Client: This site mixes acidic side chains, exposed hydrophobic patches on a helix and a strand edge with free backbone groups. How does a binder cover the greasy parts while satisfying the polar ones?

Consultant: That is the problem posed by this DUF3194 domain-containing protein from Methanobrevibacter. All structures and binding outcomes here are computational predictions, and none has been measured.

Client: The target sequence is: MSKLKKLSDEDLSIISNEFGLILEKEVSKVISTKELEDLDLDITLIYENDQLDVDVDLGVLPDKLSNITEKSLDIAIDEAYLRFDSFIDDNYRV

The starting nanobody is: QVQLVESGGGLVQPGRSLRLSCAASGYISDNTPMAWYRQAPGKQRELVASIVSRSITVYADSVKGRFTISRDNGKNTVYLQMNSLKPEDTAVYYCNVDQGKYWGQGTQVTVSS

Here is the predicted structure of the unmutated complex.
Amino acid sequence: MSKLKKLSDEDLSIISNEFGLILEKEVSKVISTKELEDLDLDITLIYENDQLDVDVDLGVLPDKLSNITEKSLDIAIDEAYLRFDSFIDDNYRV
Amino acid sequence: QVQLVESGGGLVQPGRSLRLSCAASGYISDNTPMAWYRQAPGKQRELVASIVSRSITVYADSVKGRFTISRDNGKNTVYLQMNSLKPEDTAVYYCNVDQGKYWGQGTQVTVSS
Repeated sequence: MSKLKKLSDEDLSIISNEFGLILEKEVSKVISTKELEDLDLDITLIYENDQLDVDVDLGVLPDKLSNITEKSLDIAIDEAYLRFDSFIDDNYRV
Repeated sequence: QVQLVESGGGLVQPGRSLRLSCAASGYISDNTPMAWYRQAPGKQRELVASIVSRSITVYADSVKGRFTISRDNGKNTVYLQMNSLKPEDTAVYYCNVDQGKYWGQGTQVTVSS
């Protein structure tokens, strides 16, 4: 397993935006554009001790969002983490 | 082709709030990312918050829970509500549209007693 390179503030800005795009792409596979517009997804990027962590929080969900849709969102978020890990491996490990 | 005008900066005491606004001229689609960055003296510019799409926001860990980014697509305007301000938030705040393509001139926020 290759080592994570030291990330600058500029690197963290690029990485944060890229995770947002990956997350949107994966979530769009499991819900409609209209459902996505009713949803709030908050991303926090944490970089401490040369470790990069990403956290996805769902905001207040609309009352009409089904239990099945919530499980599908969780799966999409997990897939986004996997795609993000691949992006980091390809671009930021030495 | 797109011009950005920031407003709302100023001098405030710690613990107070400010609301920054950035109005864009020209066409900006609802899916075009809009963001706030800041730069303190002697530091690199850093992302504060971004609306990546209608439903997806990104926050720096240092501002999460205190700052809220929002947009009014009908006015082509992005906002940054900054609550519980700290001296460490002192910086020039820059509006950004389309992932670095368009930048405003910046607005100074100073948090000091």

Where does it sit?

Consultant: Numbering runs sequentially along each chain, without an antibody scheme. The binder's CDR2 pairs its backbone with target strand residues L41 and I43 and leans against the helix bearing target N17, G20, L21 and E24. Framework residues reach target S13, N17 and T44.

Client: What does S53A do in CDR2?

Consultant: It ranks higher and becomes the running best. Both side chains rest against target E24, so the hydroxyl appears dispensable. Nearby, binder Y59 gains a backbone hydrogen bond to target L45, while binder S55 loses its own to target L41. These exchanges don't clearly explain the gain.

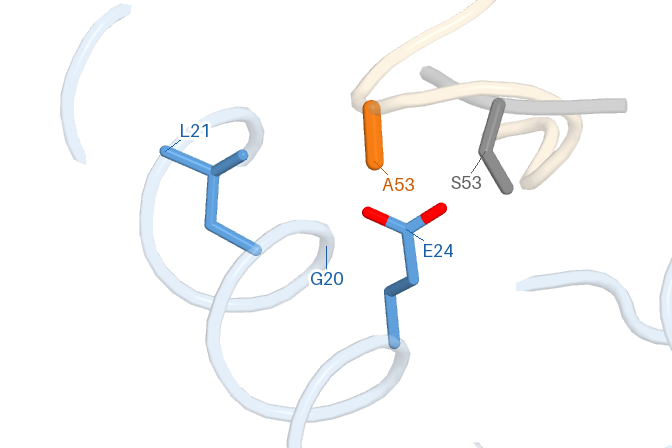
S53A near target G20, L21 and E24, with the old side chain gray, the new one orange and target residues blue. In every panel, a dashed line is a polar contact in that particular model; only those that persist from model to model count as bonds in the text.

Client: And S50D with I56T, both in CDR2?

Consultant: That design ranks far lower, and its placement is too uncertain to read. In the running best, binder S50 has no consistent partner, while I56 nestles among target G20, L23, E24, L41 and I43. Threonine may fill that largely hydrophobic space poorly, and aspartate brings negative charge toward an acidic target. Either could be responsible.

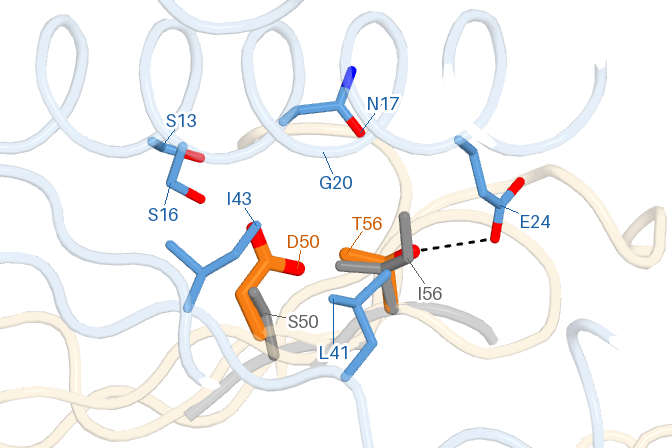
S50D and I56T with target S13, S16, N17, G20, E24, L41 and I43.

Client: How about A53Q with I56E?

Consultant: Far lower than the running best, with no reliable binding mode predicted. Glutamate would put a charge among the target's hydrophobic side chains and beside its E24, which looks costly. The longer glutamine at binder position 53 may also contribute.

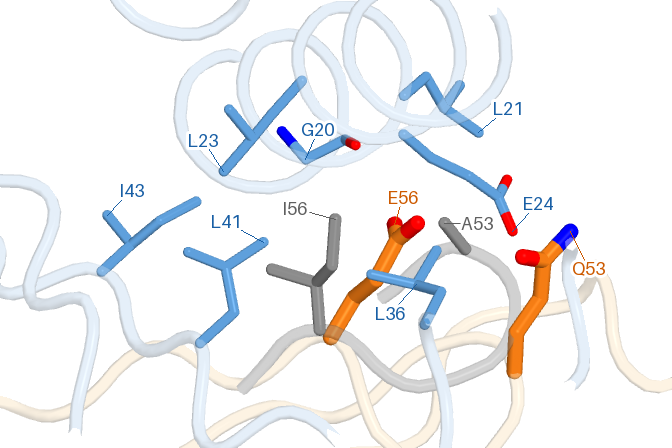
A53Q and I56E laid onto the earlier design's pose, near target L23, E24, L41 and I43.

Client: What happens with A53T and R54Y?

Consultant: The pair ranks lower. Threonine still touches target E24, but binder R54's salt bridge to that residue disappears, and tyrosine finds no lasting partner. Losing the charge pair is a plausible cause, though it isn't isolated. A new salt bridge from binder R45 to target D9 doesn't rescue the design.

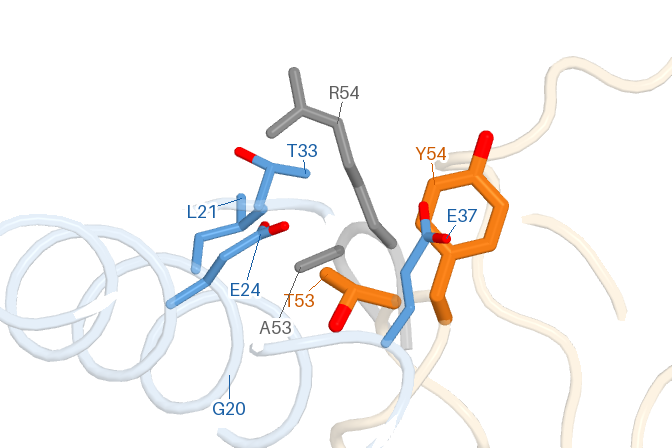
A53T and R54Y with target G20, L21, E24, T33 and E37.

Client: And S55T, in the same loop?

Consultant: It ranks about level, so the running best stands. Serine only grazes target L36 and E37, whereas threonine lies against E37. There seems to be room for the extra methyl, but little reward.

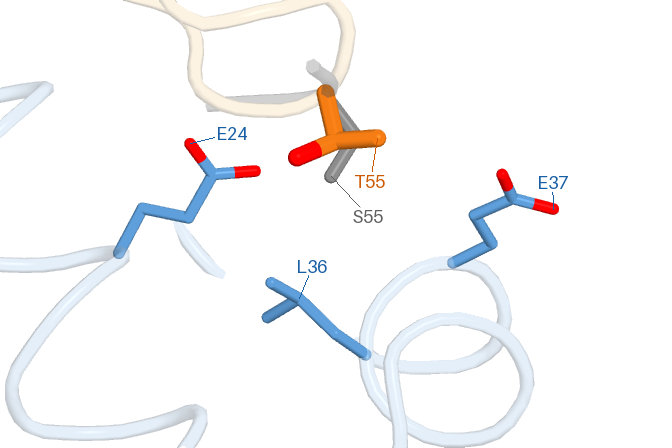
S55T beside target E24, L36 and E37.

Client: What about P33N in CDR1 with Y59A in CDR2?

Consultant: Together they rank lower. Asparagine touches target N17, as proline did. Alanine keeps the backbone bonds to target I43 and L45 but loses the ring's contact with target D42. That loss could matter, as could removing proline's rigidity.

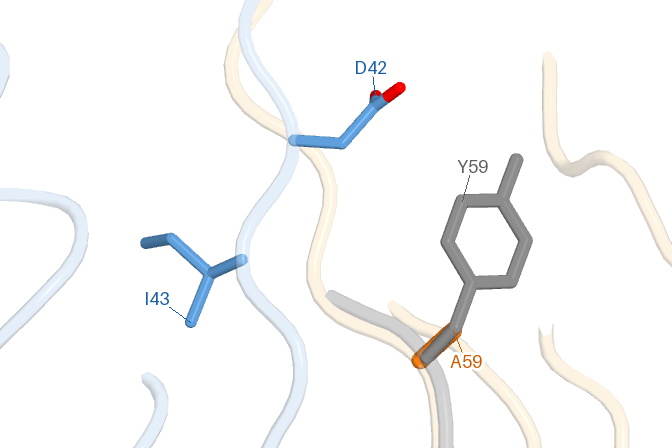
Y59A beside target D42 and I43.

Client: How does Y59H fare?

Consultant: This one ranks higher and is carried forward. Tyrosine simply lies against target D42, while histidine hydrogen-bonds to it and preserves the backbone pairing. Its ring nitrogen seems well placed to donate to the carboxylate. Binder T57 also gains a hydrogen bond to the backbone of target L41.

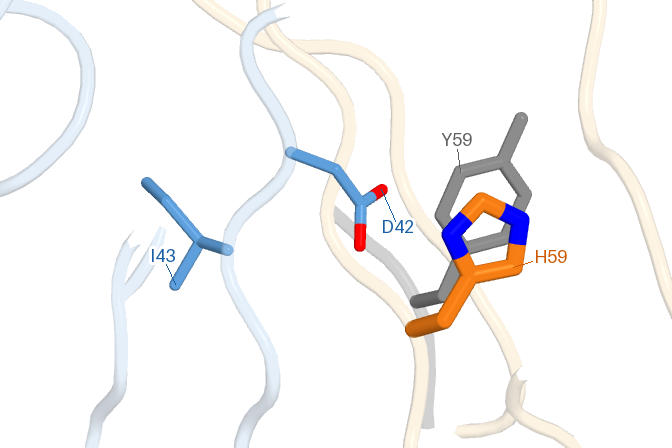
Y59H with target D42 and I43.

Client: What of V52I in CDR2 with Q99I in CDR3?

Consultant: The design ranks higher, making it the running best. Binder V52 touched target N17 and G20, whereas isoleucine reaches G20, L21 and E24. Binder I99 keeps glutamine's contact with target N17 and adds L21. Covering that leucine from both loops probably helps, though neither mutation can take sole credit. The pose also shifts, with binder Y37 bonding to target N17 and the backbone of binder L47 to target S13.

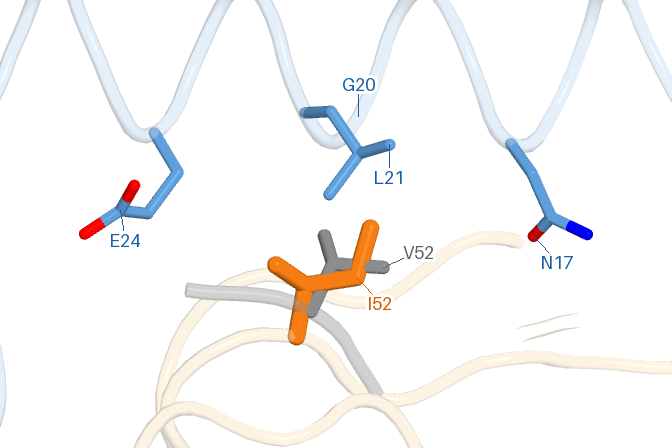
V52I near target N17, G20, L21 and E24, with the old binder laid onto the new pose.

Client: Suppose I52V and H59Y go in together?

Consultant: The result ranks far lower. Valine falls back to target N17 and G20, giving up L21 and E24, and tyrosine loses the hydrogen bond to target D42. Those framework bonds from binder Y37 and L47 go too. The pair alone can't show which reversal matters.

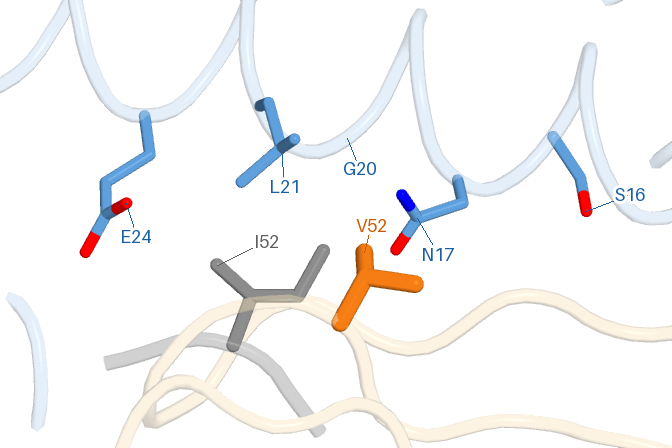
I52V with target S16, N17, G20, L21 and E24.

Client: And H59Y alone?

Consultant: It also ranks far lower, so this reversal suffices for a large drop. Tyrosine touches target D42 without bonding to it, and the same framework bonds are lost. An added backbone bond to target L45 doesn't compensate. Histidine's hydrogen bond may help set the whole pose.

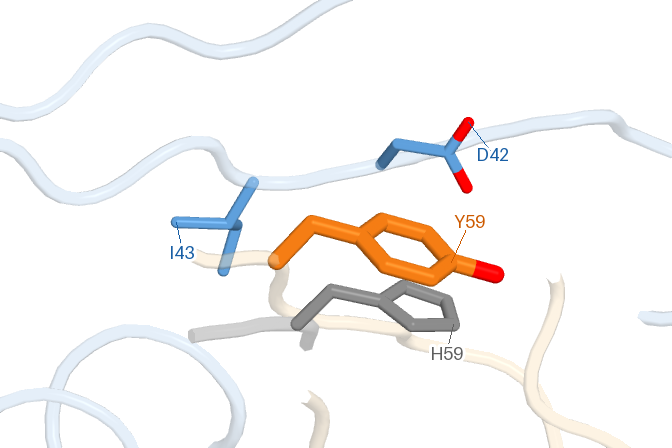
H59Y next to target D42 and I43.

Client: What does S50D do by itself?

Consultant: It ranks far below the running best. Aspartate hydrogen-bonds to target N17, just as serine now does, but binder Y37 switches from target N17 to S13, and binder L47 loses its hold on S13. I infer that a partly enclosed charge is costly here even with a hydrogen-bond partner.

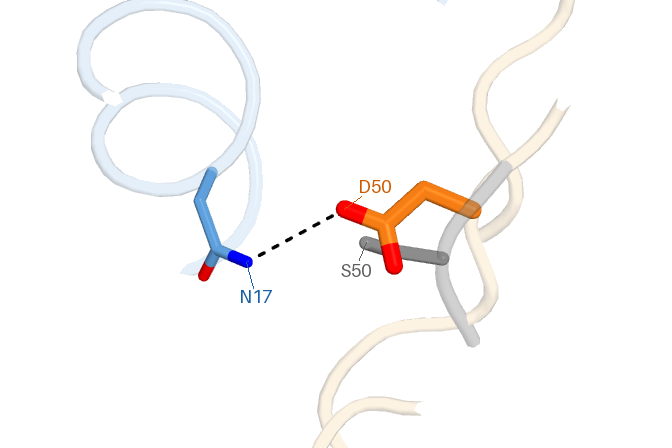
S50D beside target N17.

Client: How about I52A with I99S?

Consultant: That combination ranks far lower. Alanine merely brushes target S16, N17 and G20, and serine hardly reaches target S13 and N17. Both lose target L21, which fits the idea that this patch needs hydrophobic bulk, without separating their contributions.

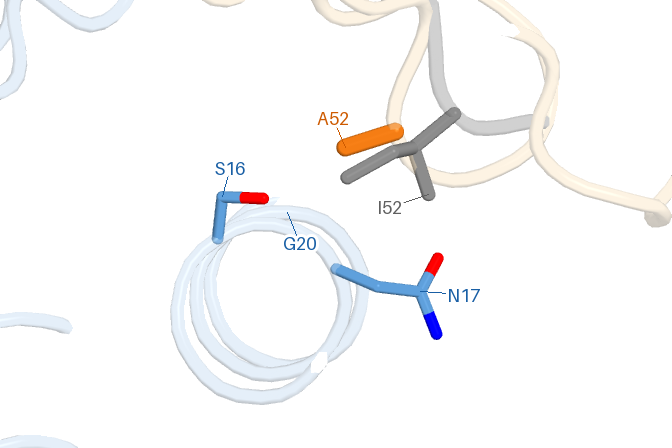
I52A near target S16, N17 and G20, with the old binder laid onto the new pose.

Client: And S55A with T57S, in CDR2?

Consultant: They rank higher, and both are kept. Binder position 55 trades its hydrogen bond to the backbone of target L36 for contact with L36 and L39 and a backbone bond to L41. Binder S57 retains the pairing with target L41 and I43 but lacks threonine's additional hydrogen bonds to L41 and D42. A small methyl may suit those leucines, though the credit could belong to either mutation.

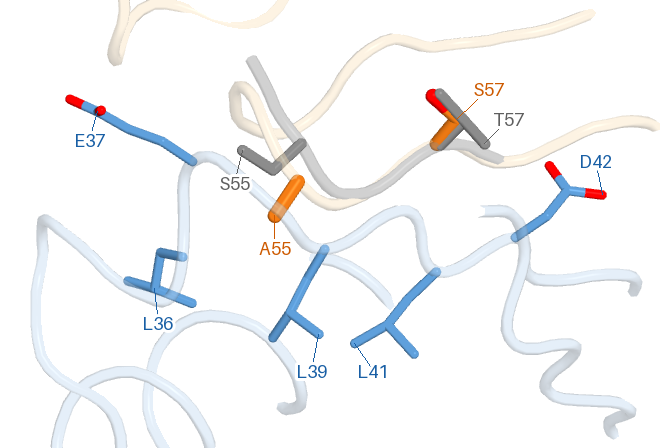
S55A and T57S with target L36, E37, L39, L41 and D42.

Client: What does I99P do in CDR3?

Consultant: The design ranks far lower. Proline stays against target N17 but no longer reaches L21. As a single mutation, it supports the value of covering that leucine, although proline may also distort the loop.

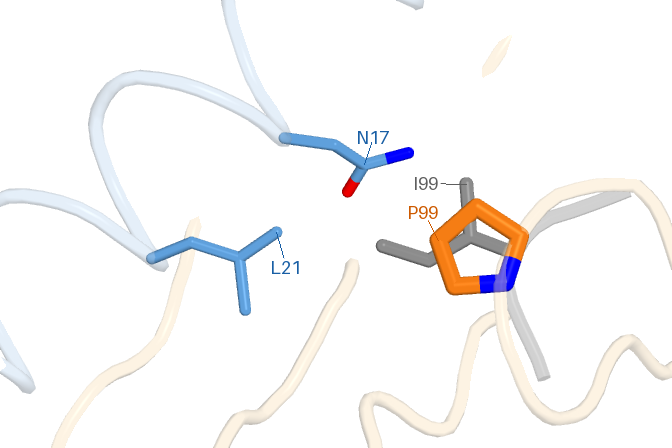
I99P with target N17 and L21.

Client: And A55R?

Consultant: Arginine ranks far lower. It forms a salt bridge with target D40, bonds to the backbone of target E37 and keeps the pairing with L41, but gives up alanine's contacts with L36 and L39. Exposed charge pairs often gain little over being in water, and this long side chain may fit poorly where smaller ones are tolerated.

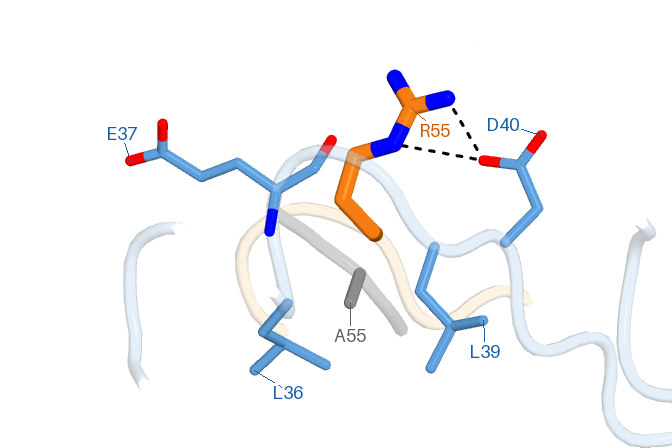
A55R among target L36, E37, L39 and D40.

Client: What about I52E?

Consultant: It too ranks far lower. Isoleucine covers target N17, G20 and L21, while glutamate lies toward S16 and N17, leaving the hydrophobic patch. Binder Y37 and L47 lose their bonds to target N17 and S13, respectively. A carboxylate probably makes a poor partner for this helix face.

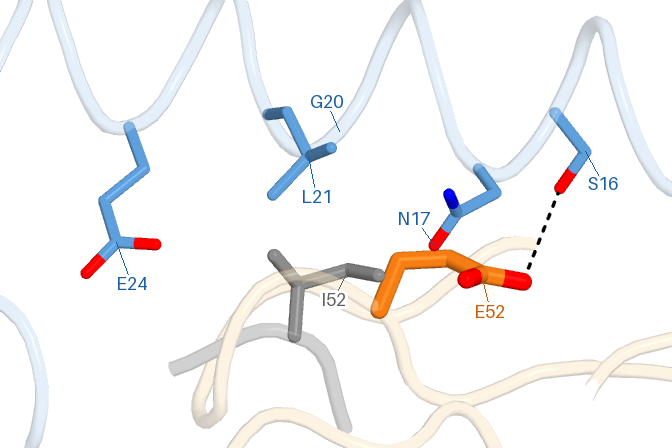
I52E with target S16, N17, G20, L21 and E24.

Client: Which design is best overall?

Consultant: The one carrying V52I, S53A, S55A, T57S, Y59H and Q99I. It ranks far higher than the start, and its interface is predicted with confidence.

Its sequence is: QVQLVESGGGLVQPGRSLRLSCAASGYISDNTPMAWYRQAPGKQRELVASIIARAISVHADSVKGRFTISRDNGKNTVYLQMNSLKPEDTAVYYCNVDIGKYWGQGTQVTVSS

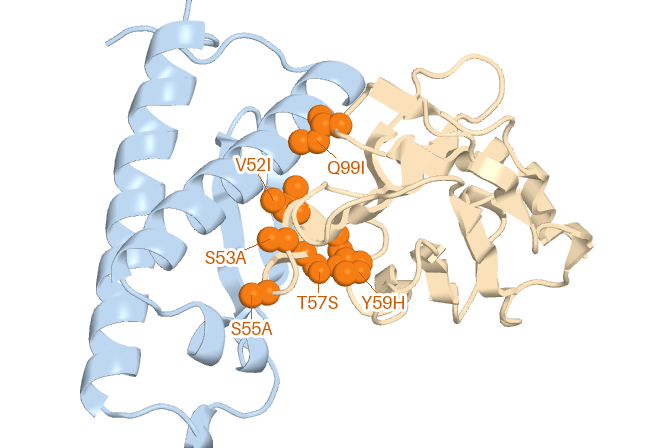
The final complex, with the target pale blue, the binder pale orange and side chains that differ from the start as orange spheres.

Client: So what does this target want from a binder?

Consultant: The predictions favor a CDR2 whose backbone, at positions 55, 57 and 59, pairs with target L41 and I43, with histidine at 59 bonding to target D42. They favor isoleucine at binder 52 and 99 to cover target L21, and retain it at 56 against target L23 and L41. Small side chains suit binder 53 and 55, and neutral serine suits 50, where it joins binder Y37 in bonding to target N17. The best design also keeps binder R54 by target E37, and binder K64 paired with target D55 and D57.

They disfavor acids at binder 50 and 52, arginine at 55, tyrosine at 59 and proline at 99. Polar replacements at 56, loss of R54 and shrinking both 52 and 99 also look unfavorable, though that evidence comes from paired mutations. Even on this acidic target, an added salt bridge is not predicted to repay lost hydrophobic fit.